Engineer: The target is a transcriptional regulator from Paenibacillaceae: MTVILKPGVLDNLRNDMKMNDQEFSEFIGVSRSQLWRAKLPAVDKRFSLGKDFIAKVLAAFPNRTFEDIFFLDKVSHVCDKEISA
The starting nanobody is: QVQLAETGGGLVQPGGARTLSCAASESISNFKVMGWYRQAPGKPRELVAEIYANDRTRYGDSLKGRFTISRDNAANTVNLQMNNLAPEDTALYYCNAALRANGRPGFYWGQGTQVTVSS

Predicted complex (target, then binder):
């Protein structure tokens, strides 16, 4: 199972708060790269969304639940091109 | 340090209306989001309403159509208009605000104002 962002939720929050990407990443406490990777499709080889990112987002929006922002996707593939141990 | 002060609570009859106000110690134009939350006895704190820097609003699911949040920049307050109040709306109502500080979110809460709806 893979945790992914609900489509548009973080982008809508950033827009509603009148922040650019730099300001928003600083507000959450993650790098711009990390924020960008977390928004990629789960099948993209560059996709990355881990427990530290989740913790920082929920700490930045304590009035939102995990289910408000994230979705638990039963498709476990990250990317066919990157699947090799 | 940001200070928030709620006013407008009190006793109200069922079906009545009430406006809560939240005054801030600094300009509310600096806040990224402000909102109202409530906590009834024995229940967790719940969202009533939020207003964002672009004036977009968000409301709790159980409060649809009865409550309105607004910003008054001239008065430097965020207001909650509550209509058609019922005993289920009895709670301690809290103002909340967030702004960015030193790479971390800064969240500030007021002391709360009691709204009691009784027949």
């Amino acid at each position: 199972m893979t945790v992914i962002l609900k489509p548009g939720v973080l982008d809508n929050l950033r827009n509603d708060m009148k922040m650019n990407d730099q300001e928003f990443s600083e507000f959450i406490g993650v790098s711009r790269s990390q924020l960008w990777r977390a928004k990629l499709p789960a099948v993209d080889k560059r996709f990355s969304l881990g427990k530290d990112f989740i913790a920082k987002v929920l700490a930045a929006f304590p009035n939102r639940t995990f289910e408000d922002i994230f979705f638990l996707d039963k498709v476990s593939h990250v990317c066919d091109k990157e699947i090799s141990a | 340090q940001v200070q928030l002060a709620e006013t407008g609570g009190g006793l109200v009859q069922p079906g009545g209306a009430r406006t809560l106000s939240c005054a801030a110690s600094e300009s509310i134009s600096n806040f990224k989001v402000m909102g109202w939350y409530r906590q009834a006895p024995g229940k967790p704190r719940e969202l009533v309403a939020e207003i964002y820097a672009n004036d977009r609003t968000r409301y709790g699911d159980s409060l649809k159509g009865r409550f309105t949040i607004s910003r008054d920049n001239a008065a430097n307050t965020v207001n909650l208009q509550m209509n058609n109040l019922a005993p289920e709306d009895t709670a301690l109502y809290y103002c909340n605000a967030a702004l960015r500080a030193n790479g971390r979110p800064g969240f500030y809460w007021g002391q709360g104002t009691q709204v009691t709806v009784s027949s």

Analyst: Every structure and outcome here is predicted, and none comes from measurement.

Engineer: Numbering each chain sequentially, how would you classify the effect of the binder edit Y52W on binding?

Analyst: Decreased, in the prediction. Y52, in CDR2, rests against the target's L13, D16 and M17 and hydrogen-bonds to its R64. With tryptophan, no reliable binding arrangement emerges, perhaps because the double ring is too large for that space.

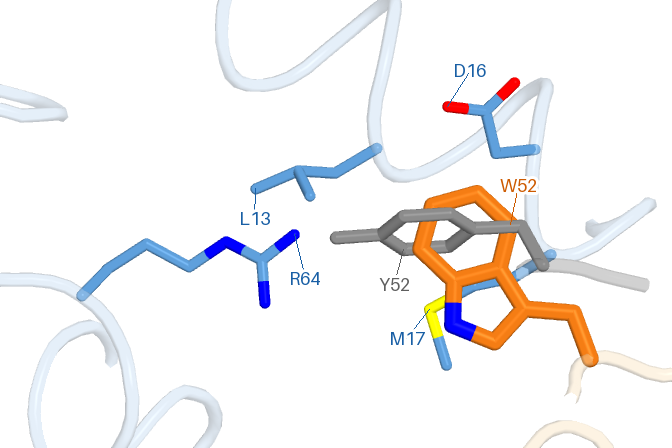
Y52W beside target L13, D16, M17 and R64, with the old side chain gray, the new orange and target residues blue. Each close-up shows one of several predicted models, with close polar atoms joined by dashes; the text follows the consensus of the predictions, so the two can differ.

Engineer: Any binding penalty from G103M?

Analyst: Yes, a predicted penalty. This CDR3 glycine only grazes target E26, F27 and G29, and the methionine variant cannot be placed with confidence. The loop may need glycine's flexibility or small size here.

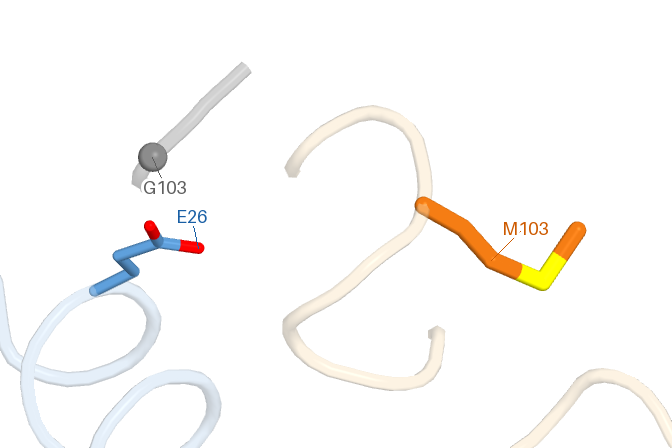
G103M overlaid on the earlier pose, near target E26.

Engineer: What does R58N do to the binder's affinity?

Analyst: Nothing meaningful; predicted affinity holds steady, and arginine stays. In CDR2, R58 forms a salt bridge with target D68 but also lies against the positively charged target R64. Losing both attraction and repulsion might even out, though the variant's own contacts are uncertain.

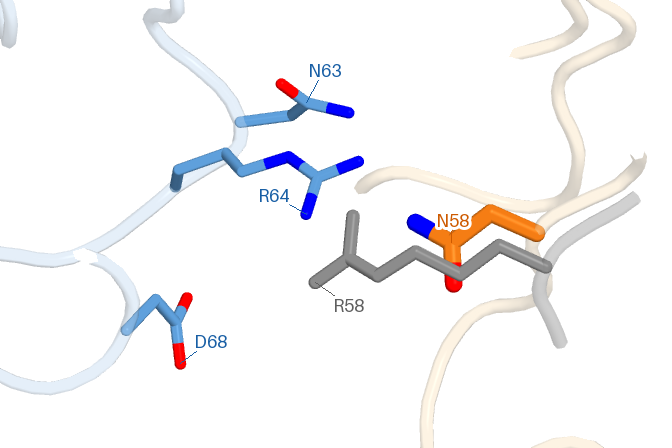
R58N with target N63, R64 and D68.

Engineer: Weaker or stronger: the binder with Y52F?

Analyst: Neither, as modelled. Phenylalanine still meets target L13, D16 and M17. The hydrogen bond to target R64 goes, as does binder R58's packing against that residue. This suggests that a ring of the original size matters more than its hydroxyl. Tyrosine is retained.

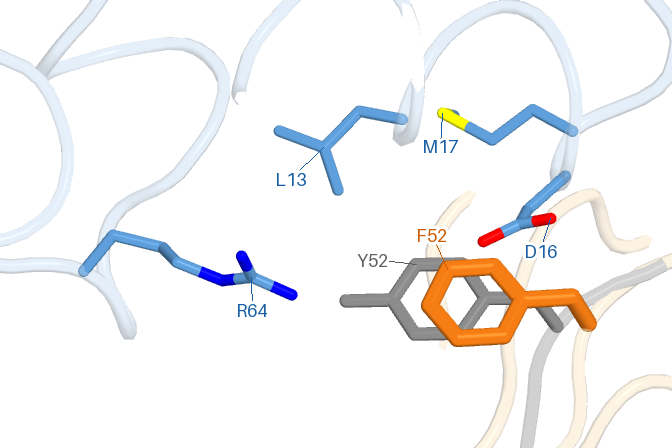
Y52F with target L13, D16, M17 and R64.

Engineer: Could A53Y cost the binder some of its grip?

Analyst: No, the predicted grip stays about as before, and the edit is not adopted. A53, in CDR2, shares a backbone hydrogen bond with target D16 and nestles against target M17 and K18. The tyrosine variant has no dependable pose, so why it is tolerated is unclear.

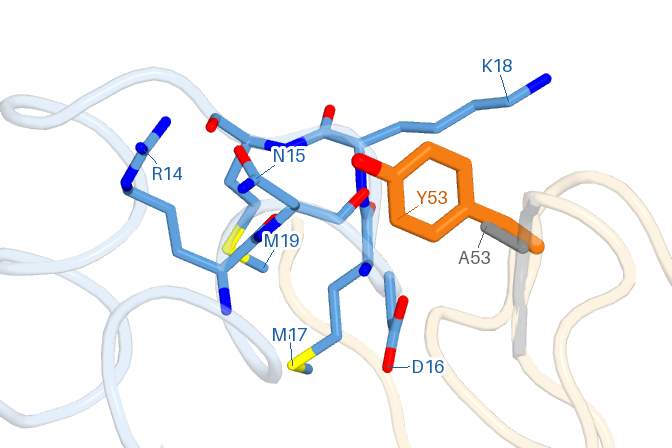
A53Y overlaid on the earlier pose, alongside target R14 through M19.

Engineer: Is binding increased, decreased or unchanged with A53L?

Analyst: Decreased, by prediction. Alanine's contacts with target D16, M17 and K18 give way to an uncertain placement. Bulk alone cannot explain this, since the larger tyrosine is tolerated; leucine's branched shape may be the difficulty.

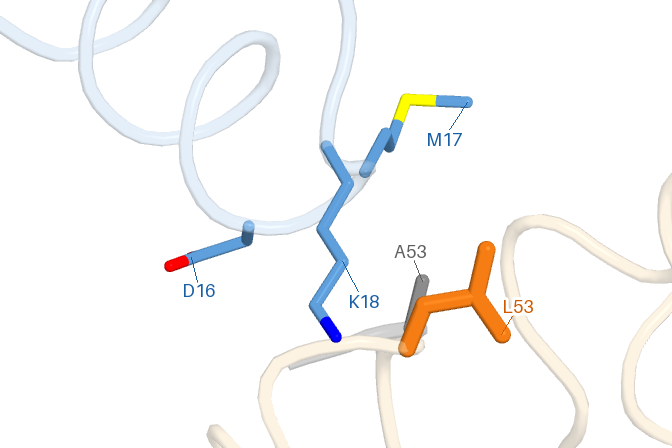
A53L overlaid on the earlier pose, with target D16, M17 and K18.

Engineer: Does V33I carry a binding penalty?

Analyst: None; it's a predicted bonus. This CDR1 valine makes no consistent contact, whereas isoleucine, one carbon larger, reaches target M17 and F61. Covering those hydrophobic side chains probably supplies the gain. The V33I variant becomes the running best.

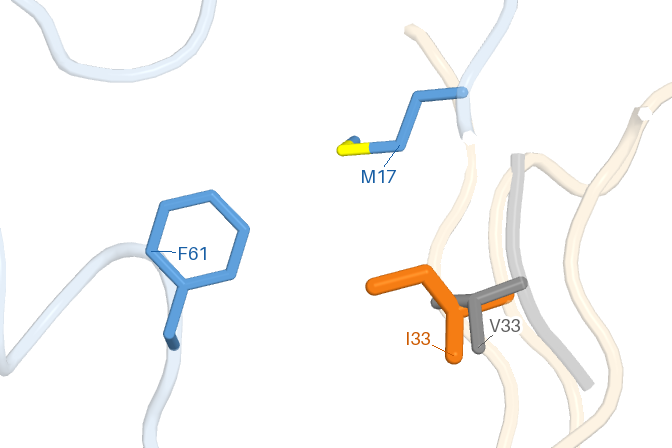
V33I with target M17 and F61.

Engineer: On that background, what does N96Y do to affinity?

Analyst: Computed affinity hardly moves. N96, in CDR3, just brushes target N63, while tyrosine settles against it. Extra contact with that polar loop residue apparently adds little, so asparagine stays.

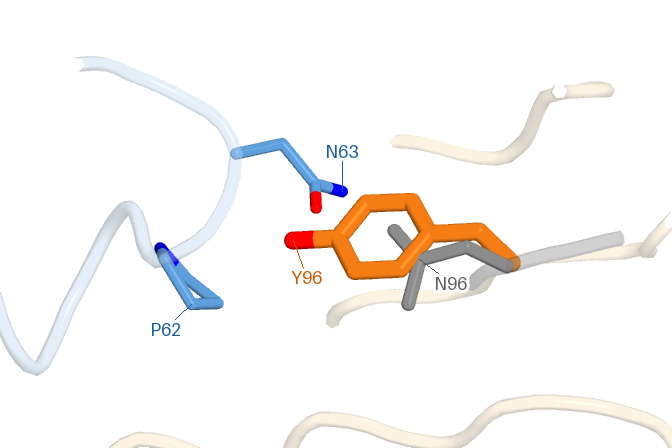
N96Y with target P62 and N63.

Engineer: Is the binder weaker or stronger with A53S?

Analyst: Weaker, as predicted. Serine preserves the backbone hydrogen bond to target D16 and the packing against target M17 and K18, so the contacts don't explain the loss. Possibly its hydroxyl is shielded from water without gaining a partner.

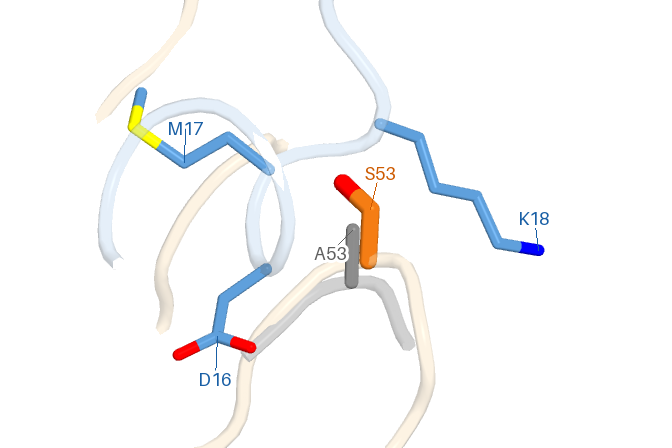
A53S with target D16, M17 and K18.

Engineer: Could F107S cost some grip on the target?

Analyst: Yes, the modelled grip loosens. The CDR3 phenylalanine leans on target P62, and aromatic faces pair well with proline rings. Serine offers no comparable surface, a likely reason that the variant finds no clear binding position.

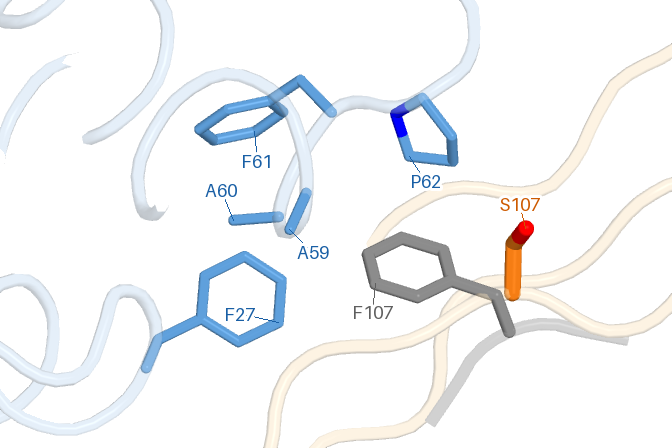
F107S with target F27 and A59 through P62.

Engineer: How would you classify binding after A53G?

Analyst: Sharply decreased in the prediction, with no trustworthy pose. Glycine removes the methyl group beside target M17 and K18. It may also loosen the stretch of binder backbone that hydrogen-bonds to target D16.

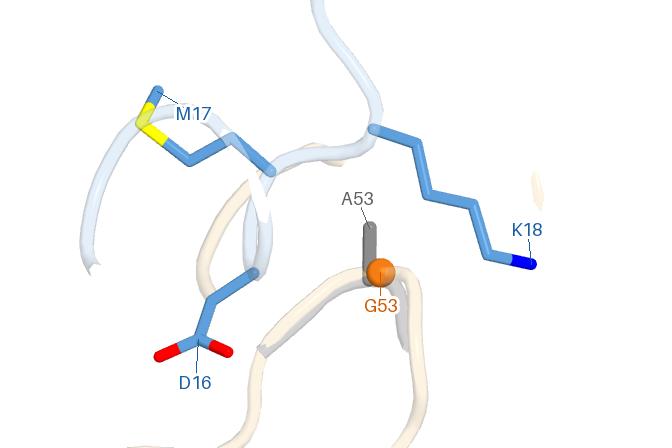
A53G with target D16, M17 and K18.

Engineer: Any penalty from N54Y?

Analyst: Yes, a large predicted one. N54, in CDR2, holds target D16 through both backbone and side-chain hydrogen bonding and also touches target K18. The tyrosine variant's placement is unresolved; a bulky ring probably cannot reproduce the short amide's geometry.

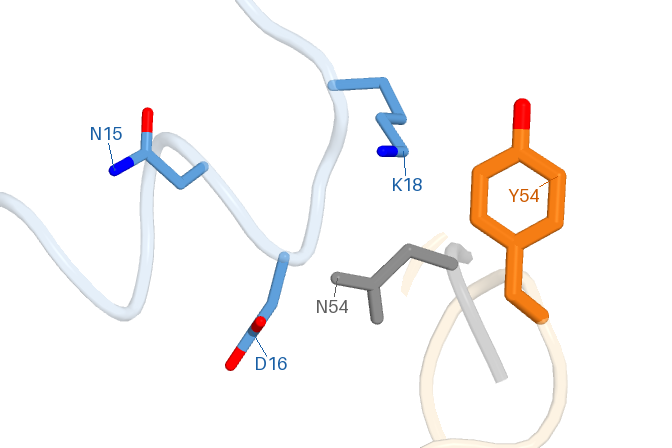
N54Y with target N15, D16 and K18.

Engineer: What happens to affinity with P105D?

Analyst: It is predicted to fall steeply. This CDR3 proline sits against target F27, and with aspartate no convincing complex emerges. A negative charge is likely costly beside that nonpolar ring.

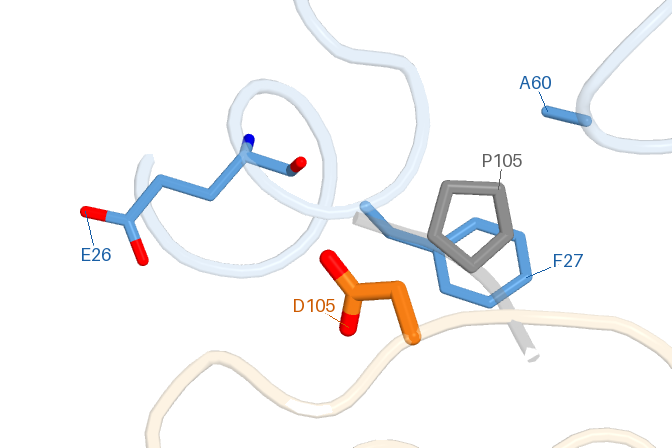
P105D with target E26, F27 and A60.

Engineer: Weaker or stronger with P105G?

Analyst: Stronger, as computed. Proline's packing against target F27 is replaced by a hydrogen bond between the two backbones. Glycine has the backbone NH that proline lacks. So does aspartate, which suggests that being small, flexible or uncharged also matters. The running best is now V33I/P105G.

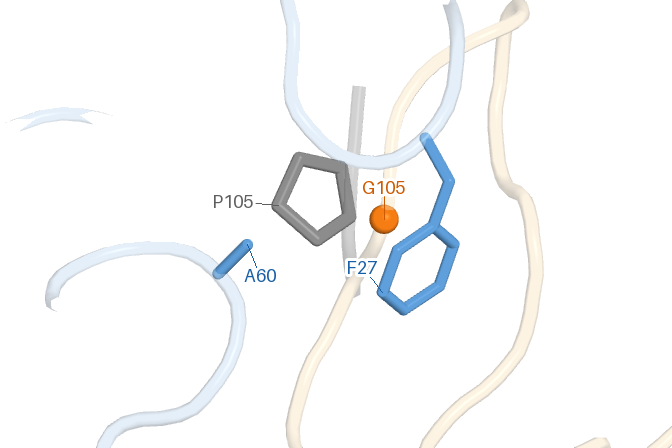
P105G with target F27 and A60.

Engineer: Might I33R cost the binder some grip?

Analyst: Yes, the predicted grip loosens greatly. Isoleucine's fit against target M17 and F61 gives way to an ill-defined pose. Arginine is long and charged, presumably a poor match for that hydrophobic patch.

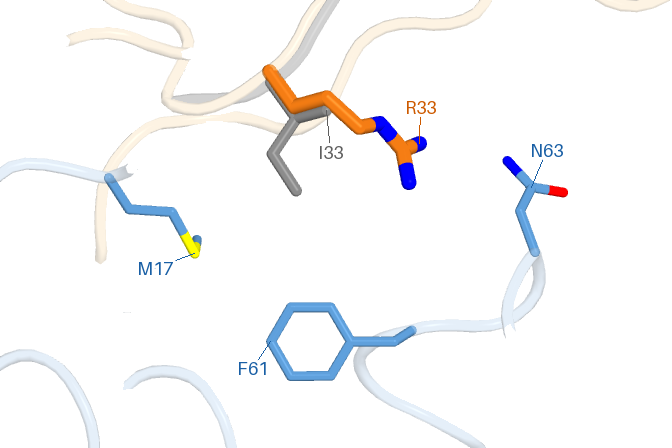
I33R overlaid on the earlier pose, with target M17, F61 and N63.

Engineer: Does F107W leave binding increased, decreased or unchanged?

Analyst: Increased, in the model. Tryptophan keeps the aromatic contact with target P62 and adds a hydrogen bond to the backbone of target A60, which phenylalanine's ring cannot donate. That seems to outweigh a lost salt bridge between binder R100 and target E26. F107W joins the running best.

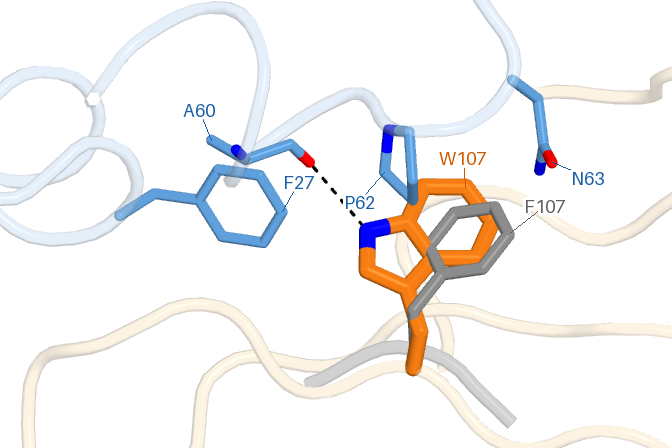
F107W with target F27, A60, P62 and N63.

Engineer: Is there a binding penalty from I33W?

Analyst: Yes, a heavy one is predicted. Isoleucine fits against target M17 and F61, whereas the tryptophan variant cannot be positioned reliably. Hydrophobicity alone appears insufficient: valine seems to fall short of the patch, and tryptophan to crowd it.

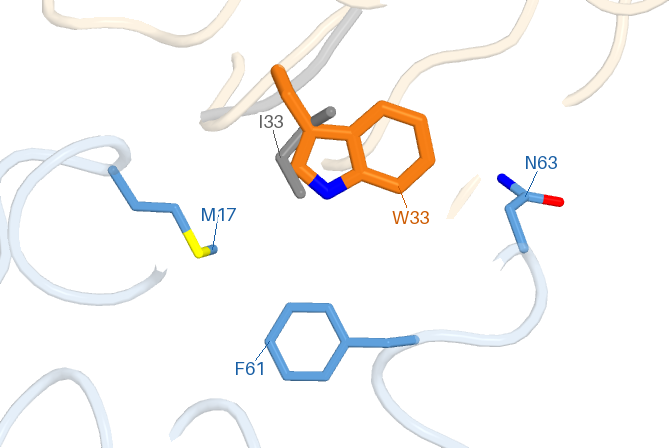
I33W overlaid on the earlier pose, with target M17, F61 and N63.

Engineer: What does N54F do to affinity?

Analyst: It lowers predicted affinity severely and leaves the pose in doubt. Phenylalanine's side chain cannot replace asparagine's hydrogen bond to target D16. Together with N54Y, this suggests that the charged surface around target D16 and K18 suits a compact polar residue here.

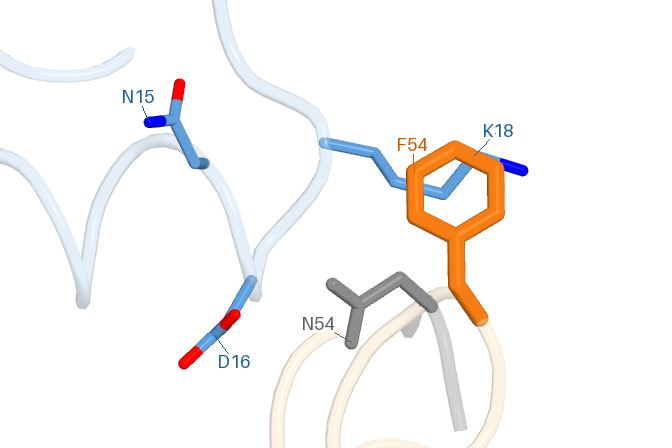
N54F overlaid on the earlier pose, with target N15, D16 and K18.

Engineer: Weaker or stronger: the binder with G106V?

Analyst: Stronger, by prediction, and the edit is kept. Neither residue at this CDR3 position makes lasting contact with the target. Nearby, however, binder R100 gains packing against target M19 and recovers its salt bridge to target E26, while binder G103 gains a backbone hydrogen bond to target F27. Valine restricts the backbone more than glycine does, so it may steady the loop in a useful shape.

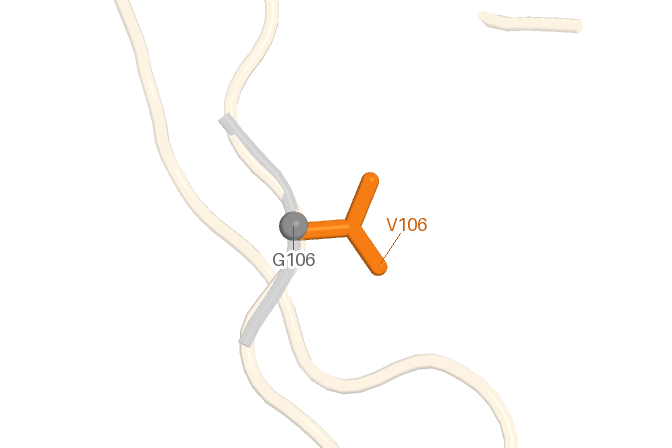
G106V, with no target residue close enough to be drawn.

Engineer: Which design comes out best overall?

Analyst: V33I/P105G/G106V/F107W, which has a confidently modelled interface and is predicted to bind far better than the start: QVQLAETGGGLVQPGGARTLSCAASESISNFKIMGWYRQAPGKPRELVAEIYANDRTRYGDSLKGRFTISRDNAANTVNLQMNNLAPEDTALYYCNAALRANGRGVWYWGQGTQVTVSS

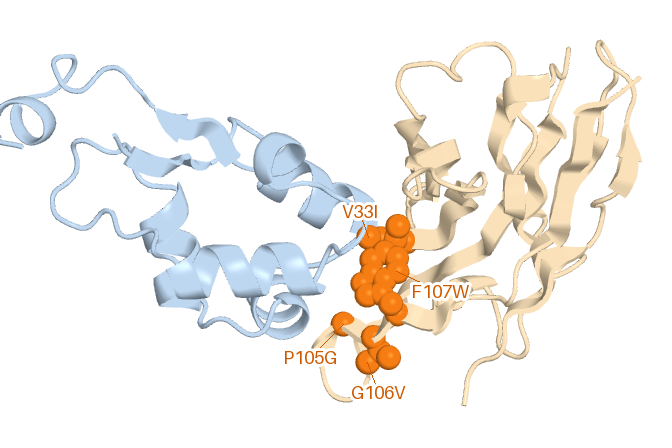
The whole final complex, target pale blue and binder pale orange, with side chains that differ from the start as orange spheres.

Engineer: What does this target want from a binder?

Analyst: In CDR1, the predictions favor a medium-sized aliphatic side chain, I33, against target M17 and F61. In CDR2, they favor a single aromatic ring at 52, tyrosine or phenylalanine, with A53 and the small polar N54 securing target D16.

In CDR3, they favor hydrogen bonds to the target's backbone. Binder G103 and G105 bond to target F27, while binder W107 bonds to target A60 and covers the target's P62. Binder V106 appears to help indirectly, supporting the loop that brings R100 to target E23 and E26.

The predictions argue against arginine or tryptophan at binder position 33, tryptophan at 52, and glycine, serine or leucine at 53. They also disfavor aromatic rings at 54, methionine at 103, aspartate at 105, and trading the ring at 107 for serine.